# Mutations in an antibody Fv against a Parachela Ig-like domain-containing protein

Target, an Ig-like domain-containing protein from Parachela: MSAPKFESNLSPKKSEVIEMSGARFLAKVSGNPKPKIQWFKNDEPLVIVDARHSKLHIIEESDGTVGLNFVESAADDDATYKCVATNEHGKAESQCDLMVEAMPEAMKAQFK

Starting Fv, numbered sequentially along each chain: VH: EVQLQQSGAELVKPGASVKLSCTASGFTSPRAFYHWVKQRPEQGLEWIGRIKPSKGSTKYDPKFQGKATITADTSSNSAYLQLSSLTSEDTAVYYCSRGEDHYGLEYWGQGTLVTVSA VL: DIQMTQSPSSLSASLGGKVTITCKASQDIRDLLAWYQHKPGKGPRLLIHYADILQPGIPSRFSGSGSGRDYSFSISNLEPEDIATYYCLQELGVWTFGGGTKLEIK

Predicted structure:
């Protein structure tokens, strides 16, 4: 039995992308019992509005891989994200930053 | 071990303001939050709000917007609750609490009684 | 706003027995729920966080369960020191305590 531990922290620690571009953060978590995973955005619980149409997907694999996948980043995605792993033996956390740069006006007309 | 010591009881008049303090001793994490919780006589617990001292950011229950102001001083490991425009509705015990990360109020102070009396 | 409905408001049980307290949220709160014990003259004590994770140092006769909107808390093998008021707290939105449950043991 063991407290949660990030065998590898969220990577990249910082990502800077242009609006509409993808971004992905991955980490590896260990612990016994298997830790519960909770995600936070700017110190608030991460909320995914309408999972069917969401451009943000939570990654959670049986081998301890956890992460966030942004299919098409938006300005509102610019934030600090934190993964908290918890079991009865303790907690561990890892965080990363996503910075989203605005798309030039000419390019926005292309995607309308 | 983290311990929270709160300031002493207050007897105040309606319309006045009061500022309560809560001082942490022992290990303190820069990622922790201070929370304030209200309990009126023979009533349940109400969450007032919180502050993250490292950022200075706060969050309040809308019911306490304009009534309560939460501040912190990292140099003294202290958090403060200021209550303004006091009425009899503000007569209560006020608890400070400290939690790591974003959930679980792990450490609690002893409470401070505020009595609002004409 | 997320409302929490805790029941029962009071209950009485025998030493060595088992009690169960429930909290229902007005919406899915994703297991962001904690249980507290509160005795007069003291600050509350965290028992369970994230719906079912026992806080270190808390006896295993305390347990939590549930998901979504519906959560339960149980105490087995009741002891005299369990006389207290118990509260749930949801932590998804504006943090909201349940109304509390006063437990007496006879």
């Amino acid at each position: 039995m063991s407290a949660p531990k990030f065998e590898s922290n969220l990577s990249p620690k910082k990502s800077e992308v242009i609006e509409m571009s993808g971004a992905r953060f991955l980490a590896k978590v260990s612990g016994n019992p298997k830790p519960k995973i909770q995600w936070f955005k700017n110190d608030e619980p991460l909320v995914i509005v309408d999972a069917r149409h969401s451009k943000l997907h939570i990654i959670e694999e049986s081998d301890g891989t956890v992460g966030l996948n942004f299919v098409e980043s938006a300005a509102d995605d610019d934030a600090t994200y934190k993964c908290v792993a918890t079991n009865e033996h303790g907690k561990a956390e890892s965080q990363c930053d996503l910075m989203v740069e605005a798309m030039p006006e000419a390019m926005k007309a292309q995607f309308k | 071990e983290v311990q929270l010591q709160q300031s002493g009881a207050e007897l105040v008049k309606p319309g006045a303001s009061v500022k309560l303090s809560c001082t942490a001793s022992g290990f303190t994490s820069p990622r922790a939050f201070y929370h304030w919780v209200k309990q009126r006589p023979e009533q349940g617990l109400e969450w007032i709000g919180r502050i993250k001292p490292s950022k200075g950011s706060t969050k309040y229950d809308p019911k306490f917007q304009g009534k309560a102001t939460i501040t912190a001083d990292t140099s003294s490991n202290s958090a403060y609750l200021q209550l303004s425009s006091l009425t009899s509705e503000d007569t209560a015990v006020y608890y400070c609490s400290r939690g790591e990360d974003h959930y679980g109020l792990e450490y609690w102070g002893q409470g401070t009684l505020v009595t609002v009396s004409a | 706003d997320i409302q929490m409905t805790q029941s029962p408001s009071s209950l009485s049980a025998s030493l060595g027995g088992k009690v169960t307290i429930t909290c229902k949220a007005s919406q899915d709160i994703r297991d962001l729920l904690a249980w507290y014990q509160h005795k007069p003259g003291k600050g509350p004590r965290l028992l369970i966080h994230y719906a079912d994770i026992l806080q270190p140092g808390i006896p295993s006769r305390f347990s939590g369960s549930g998901s979504g909107r519906d959560y339960s808390f149980s105490i087995s093998n009741l002891e005299p020191e369990d006389i207290a008021t118990y509260y749930c707290l949801q932590e998804l939105g504006v943090w909201t305590f349940g109304g509390g449950t006063k437990l007496e043991i006879k």

All structures and binding effects were computed rather than measured.

## Candidate 1

Heavy-chain K52N/K55R/H102Y changed residues around target D43. Both lysines formed salt bridges with it, while H102 hydrogen-bonded to its backbone and packed against it and target F40. Compared with the reference (the best design so far, here the starting Fv), the candidate showed a large predicted loss of affinity and was discarded. No reliable pose emerged, possibly because K52N removed a charge facing D43.

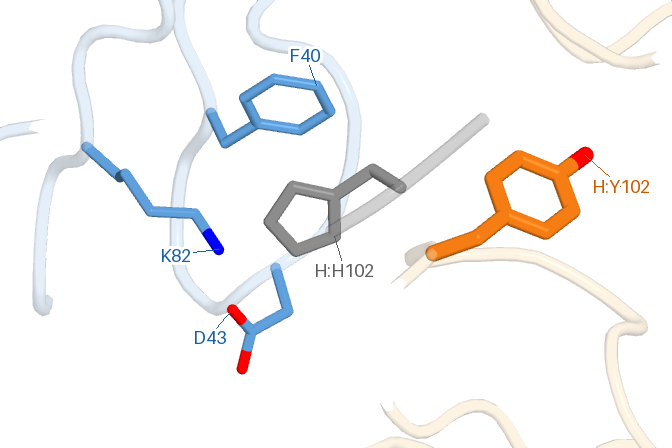
Heavy-chain H102Y near target F40, D43 and K82, with the old side chain gray, the new one orange and target residues blue. The close-ups each come from a single predicted structure, whose polar contacts are dashed; the text counts only contacts that most of the models share.

## Candidate 2

Heavy-chain R31Y/H102N was combined with light-chain L32T. R31 paired with target E93, H102 lay against target F40 and D43, and L32 against target Q38 and P45. The combination was predicted to be strongly affinity-reducing and was dropped. Its placement was uncertain; lost charge and reduced packing surface may both have contributed.

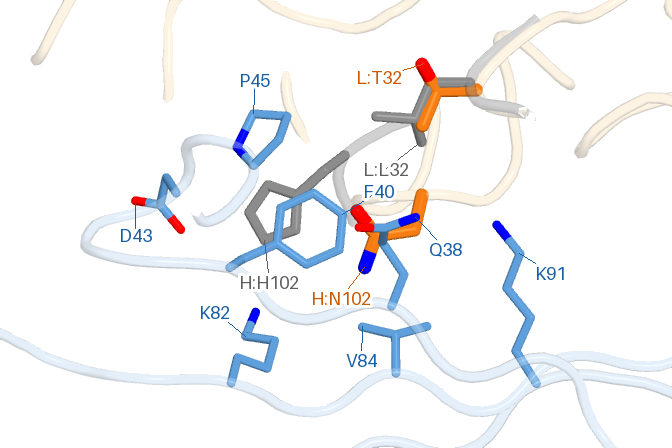
Heavy-chain H102N and light-chain L32T, overlaid on the reference pose, near target Q38, F40, D43 and P45.

## Candidate 3

Heavy-chain K59D/H102V accompanied light-chain E91W. K59 formed a salt bridge with target E44, H102 met target F40 and D43, and E91 grazed target P45. Together, the mutations sharply reduced predicted binding and were rejected. No dependable complex was obtained. Aspartate would be expected to repel E44, although its effect was not isolated.

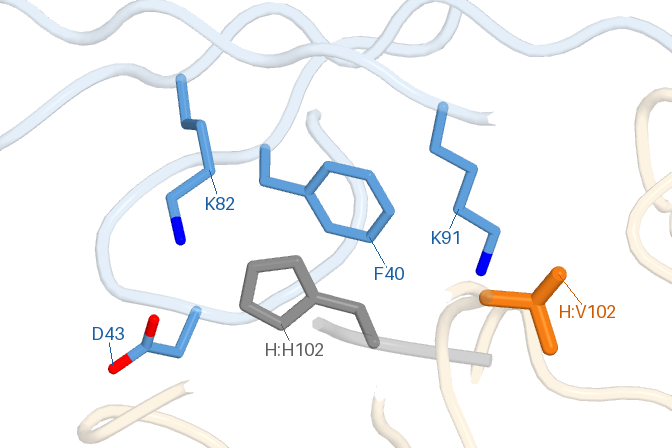
Heavy-chain H102V, overlaid on the reference pose, near target F40 and D43.

## Candidate 4

In heavy-chain K52Q/S57D/D101N, K52 had paired with target D43 and D101 with target K82, while S57 had no stable contact. The candidate was a much weaker predicted hit than the reference and was set aside. Its pose was unresolved, perhaps because neutral amides could not replace the salt bridges.

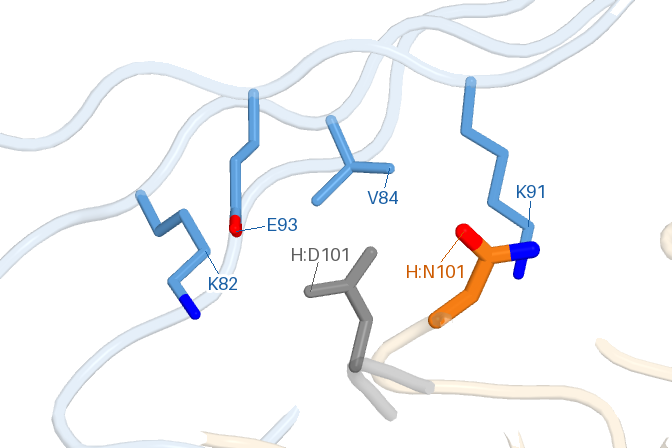
Heavy-chain D101N, overlaid on the reference pose, near target K82 and E93.

## Candidate 5

Heavy-chain K55R/H102Y was joined by light-chain R30Q. K55 and H102 engaged target D43, and R30 hydrogen-bonded to the backbone of target L46. As a result, predicted affinity was neither appreciably gained nor lost, and the reference stood.

R55 kept the salt bridge, Y102 packed against F40 and D43 and hydrogen-bonded to D43, and Q30 kept the L46 bond. Heavy-chain R50 lost its bond to the D43 backbone, and heavy-chain D101 its pairing with target K82. The replacements apparently preserved enough of the original chemistry, pointing to K52N as the likely liability in candidate 1.

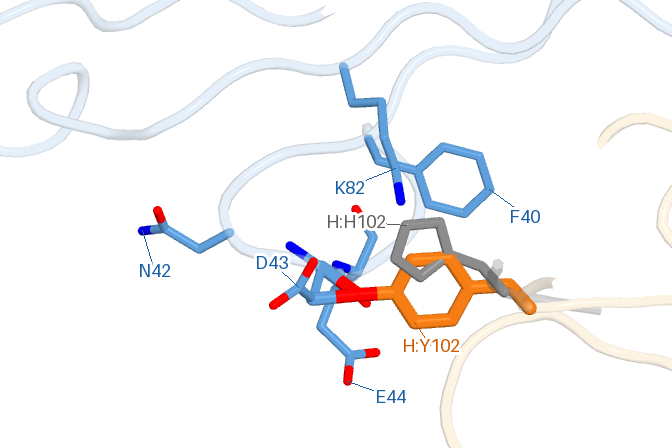
Heavy-chain H102Y near target F40, D43 and K82.

## Candidate 6

Light-chain Y50R/I53V/L92S altered Y50, which packed against target K36 and hydrogen-bonded to K36 and the I37 backbone; I53, which lay against target K36, T86 and N87; and L92, which rested on target P45. Binding was expected to fall far below that of the reference, which was retained. No credible pose was found. Arginine beside K36 and smaller nonpolar surfaces were plausible causes.

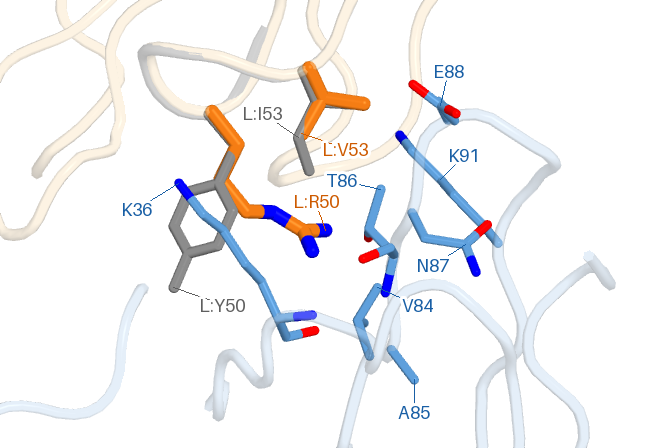
Light-chain Y50R/I53V, overlaid on the reference pose, near target K36, T86 and N87.

## Candidate 7

Light-chain L92V alone shortened the leucine resting on target P45. Compared with the reference, it showed a large predicted loss of affinity and was not kept. The complex could not be modelled reliably, suggesting that this reference depended on leucine's reach or shape.

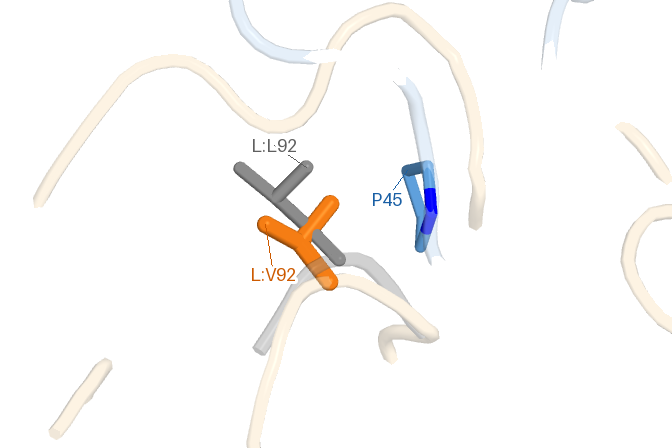
Light-chain L92V, overlaid on the reference pose, near target P45.

## Candidate 8

Light-chain L92Q replaced the same leucine at target P45 with a polar amide. The change was predicted to be strongly affinity-reducing and was discarded. Docking was again uncertain; glutamine may have been a poor partner for the nonpolar proline ring.

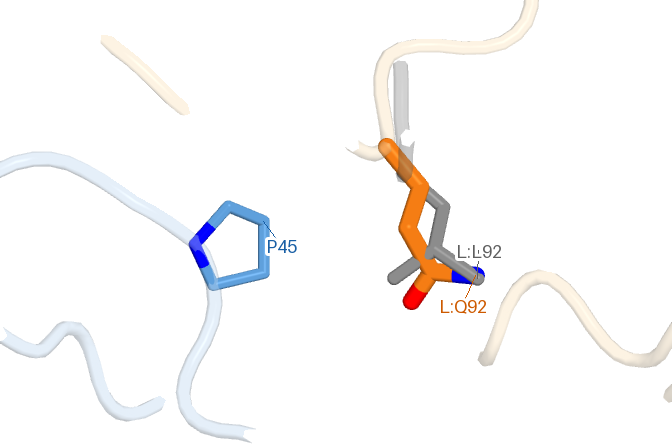
Light-chain L92Q, overlaid on the reference pose, near target P45.

## Candidate 9

Light-chain L32V/Y50G/L92E changed both leucines that met target P45, along with the tyrosine at target K36 and I37. Their combined effect was to reduce predicted binding greatly, and they were dropped. No trustworthy pose remained, plausibly because much of the light chain's packing surface had been removed.

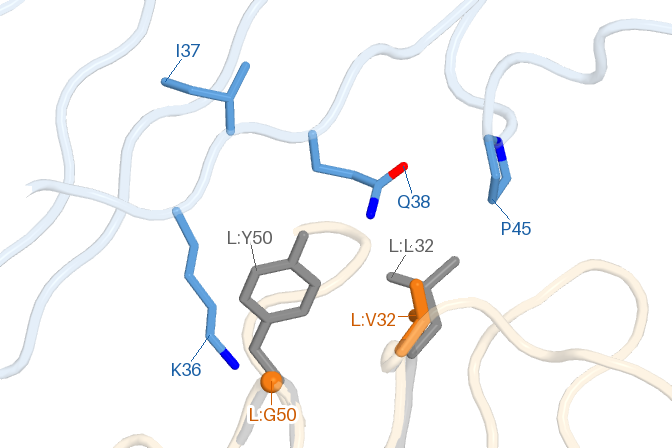
Light-chain L32V/Y50G, overlaid on the reference pose, near target K36, I37, Q38 and P45.

## Candidate 10

Heavy-chain K59G was paired with light-chain L32P/H49F. K59 bridged to target E44, L32 packed against target Q38 and P45, and framework H49 brushed target T86 and K91. This was a far weaker predicted hit than the reference and was rejected. Its orientation was unresolved. Glycine removed a charge, and proline may have distorted CDR-L1.

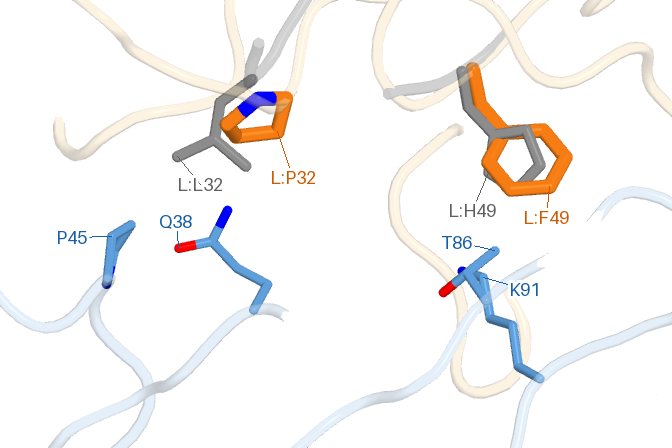
Light-chain L32P/H49F, overlaid on the reference pose, near target Q38, P45, T86 and K91.

## Candidate 11

Heavy-chain K52Q alone neutralized the lysine that packed and paired with target D43 while lying near the like-charged target K82. As a result, much predicted affinity was lost, and lysine was retained. No reliable pose emerged. Attraction to D43 apparently outweighed any repulsion from K82, which could also account for candidates 1 and 4.

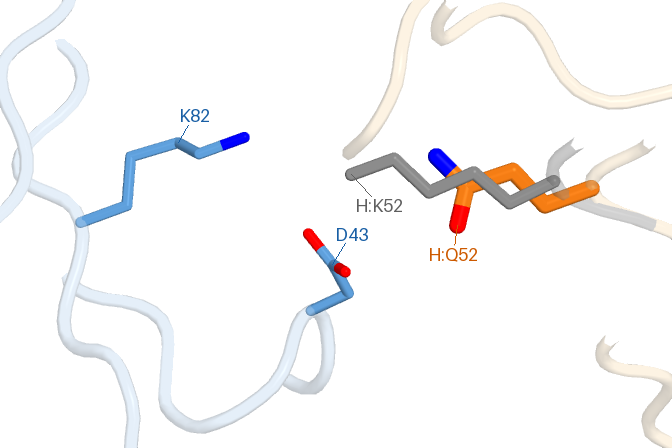
Heavy-chain K52Q near target D43 and K82.

## Candidate 12

Heavy-chain R31N accompanied light-chain Y50G/D52N. R31 paired with target E93, while Y50 packed against target K36 and D52 formed a salt bridge with it. Binding was expected to decrease steeply relative to the reference, which stayed in place. The binding mode was uncertain, perhaps because charge pairing and aromatic packing were removed together.

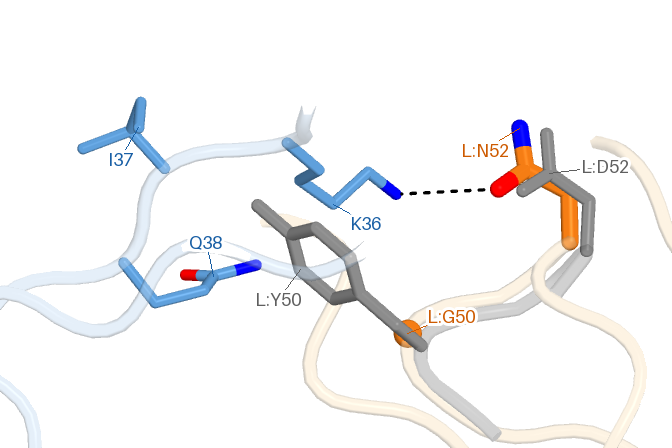
Light-chain Y50G/D52N near target K36, I37 and Q38.

## Candidate 13

Heavy-chain F33W/K59Q was combined with light-chain L92F. The original residues contacted target D43, E44 and P45, respectively. Compared with the reference, the candidate showed a large predicted loss of affinity and was set aside. It could not be placed reliably. Bulkier rings may have crowded this target loop, and glutamine lacked the charge to pair with E44.

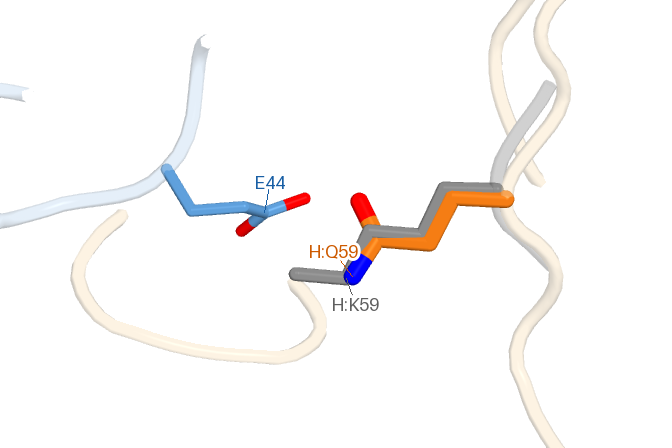
Heavy-chain K59Q, overlaid on the reference pose, near target E44.

## Candidate 14

Heavy-chain R31I was joined by light-chain D31Q/Y50W. R31 paired with target E93, D31 paired with target K36, and Y50 met K36 and I37. The set was predicted to be strongly affinity-reducing and was discarded. No convincing pose was obtained; the loss of R31's charge or the bulk of tryptophan may have contributed.

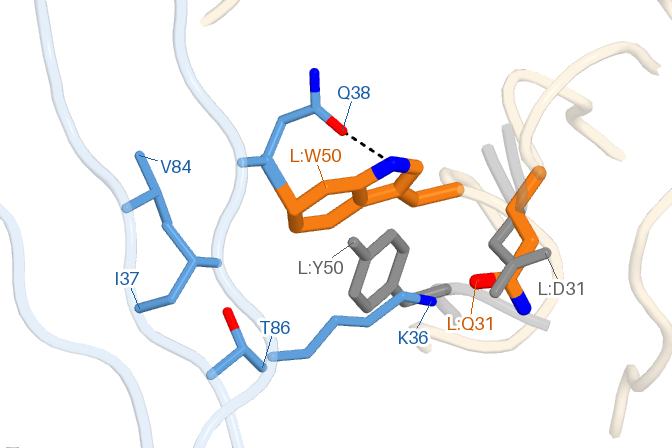
Light-chain D31Q/Y50W near target K36, I37 and Q38.

## Candidate 15

Light-chain R30H replaced the CDR-L1 arginine that hydrogen-bonded to the backbone of target L46. This mutation greatly boosted predicted binding, and the candidate became the reference.

H30 gave up that bond and packed against target V47, which light-chain L92 now also touched. Heavy-chain H102 lost its bond to the target D43 backbone. A compact ring probably suited the nonpolar valine better than a long, flexible side chain. Consistent with this, Q30 in candidate 5 had only preserved the backbone bond.

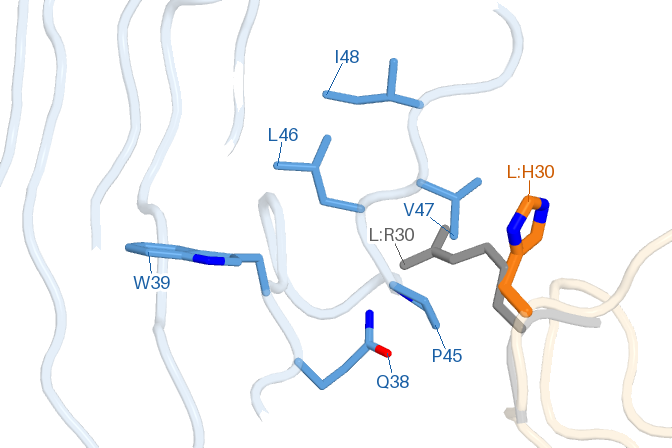
Light-chain R30H near target P45, L46 and V47.

## Candidate 16

Heavy-chain E100P changed a CDR-H3 glutamate that only skimmed target K91. The candidate was a weaker predicted hit than the reference and was not kept. P100 packed against K91, but heavy-chain R31 lost its salt bridge with target E93. The added packing probably did not offset that loss or the removal of negative charge near K91.

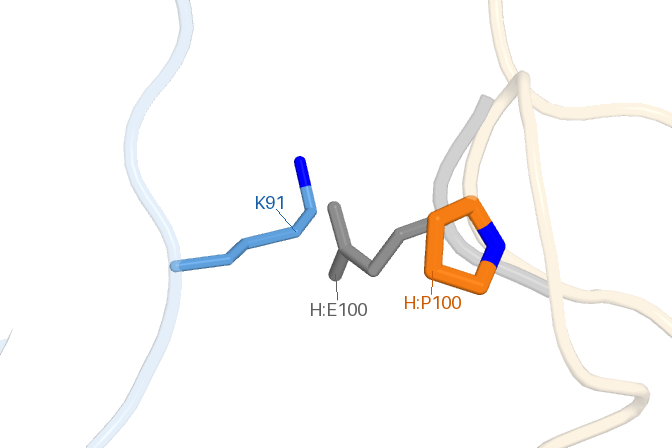
Heavy-chain E100P near target K91.

## Candidate 17

Heavy-chain A32S/G99E accompanied light-chain L92V. A32 and G99 had no stable target contacts, whereas L92 packed against target P45 and V47. As a result of these mutations, predicted affinity was gained, and the candidate became the reference.

None of the new side chains contacted the target consistently, so the contacts did not explain the gain, and no single mutation could be credited. The contrast with candidate 7 suggested that H30 or the heavy-chain changes had made leucine dispensable.

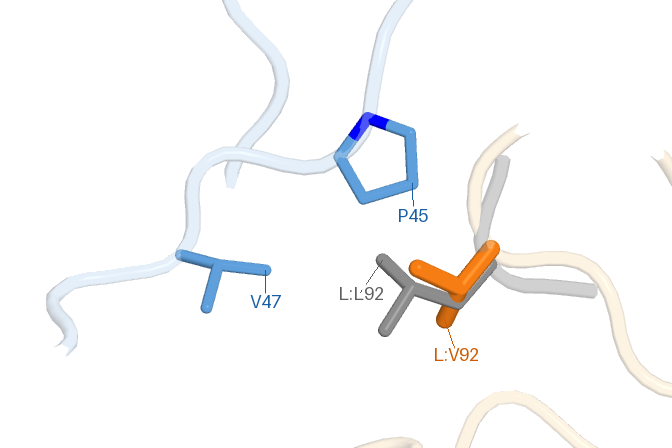
Light-chain L92V near target P45 and V47.

## Candidate 18

Light-chain D31G removed an aspartate that formed a salt bridge with target K36. Binding was expected to stay about level with the reference, which was retained. G31 made no lasting contact. The bridge may have been redundant because light-chain D52 also paired with K36.

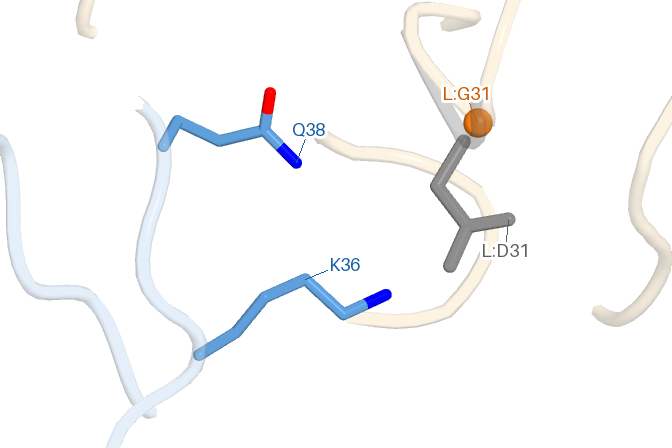
Light-chain D31G near target K36 and Q38.

## Final design and target preferences

Candidate 17, carrying heavy-chain A32S/G99E and light-chain R30H/L92V, was the best overall. Its interface was modelled with confidence, and its predicted binding far exceeded that of the starting Fv.

Final sequence: VH: EVQLQQSGAELVKPGASVKLSCTASGFTSPRSFYHWVKQRPEQGLEWIGRIKPSKGSTKYDPKFQGKATITADTSSNSAYLQLSSLTSEDTAVYYCSREEDHYGLEYWGQGTLVTVSA VL: DIQMTQSPSSLSASLGGKVTITCKASQDIHDLLAWYQHKPGKGPRLLIHYADILQPGIPSRFSGSGSGRDYSFSISNLEPEDIATYYCLQEVGVWTFGGGTKLEIK

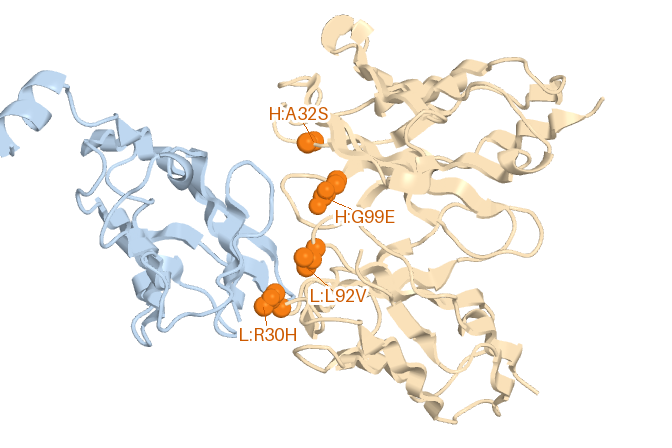
The final complex, with the target pale blue, the binder pale orange and side chains differing from the start shown as orange spheres.

The predictions favored positive charge around target D43 and E44, supplied by heavy-chain R50, K52, K55 and K59. The evidence was clearest for K52, while arginine appeared acceptable at 55. Heavy-chain F33 packed against D43, and position 102 appeared to suit a polar ring, histidine or tyrosine, against F40 and D43. Heavy-chain R31 and D101 complemented target E93 and K82, and heavy-chain Y103 packed against K91.

On the light chain, the predictions favored histidine at 30 against target V47, the clearest single improvement. The best design also kept L32 on target P45, Y50 at K36, Q38 and T86, I53 on N87, and acidic D52 at K36; D31 appeared optional.

The predictions disfavored neutralizing heavy-chain K52, placing proline at heavy-chain 100, and changing light-chain L92 in the starting background, although valine was accepted alongside other mutations. Replacements of heavy-chain R31 or K59 and light-chain L32 or Y50 also fared poorly, but were tested only in combinations.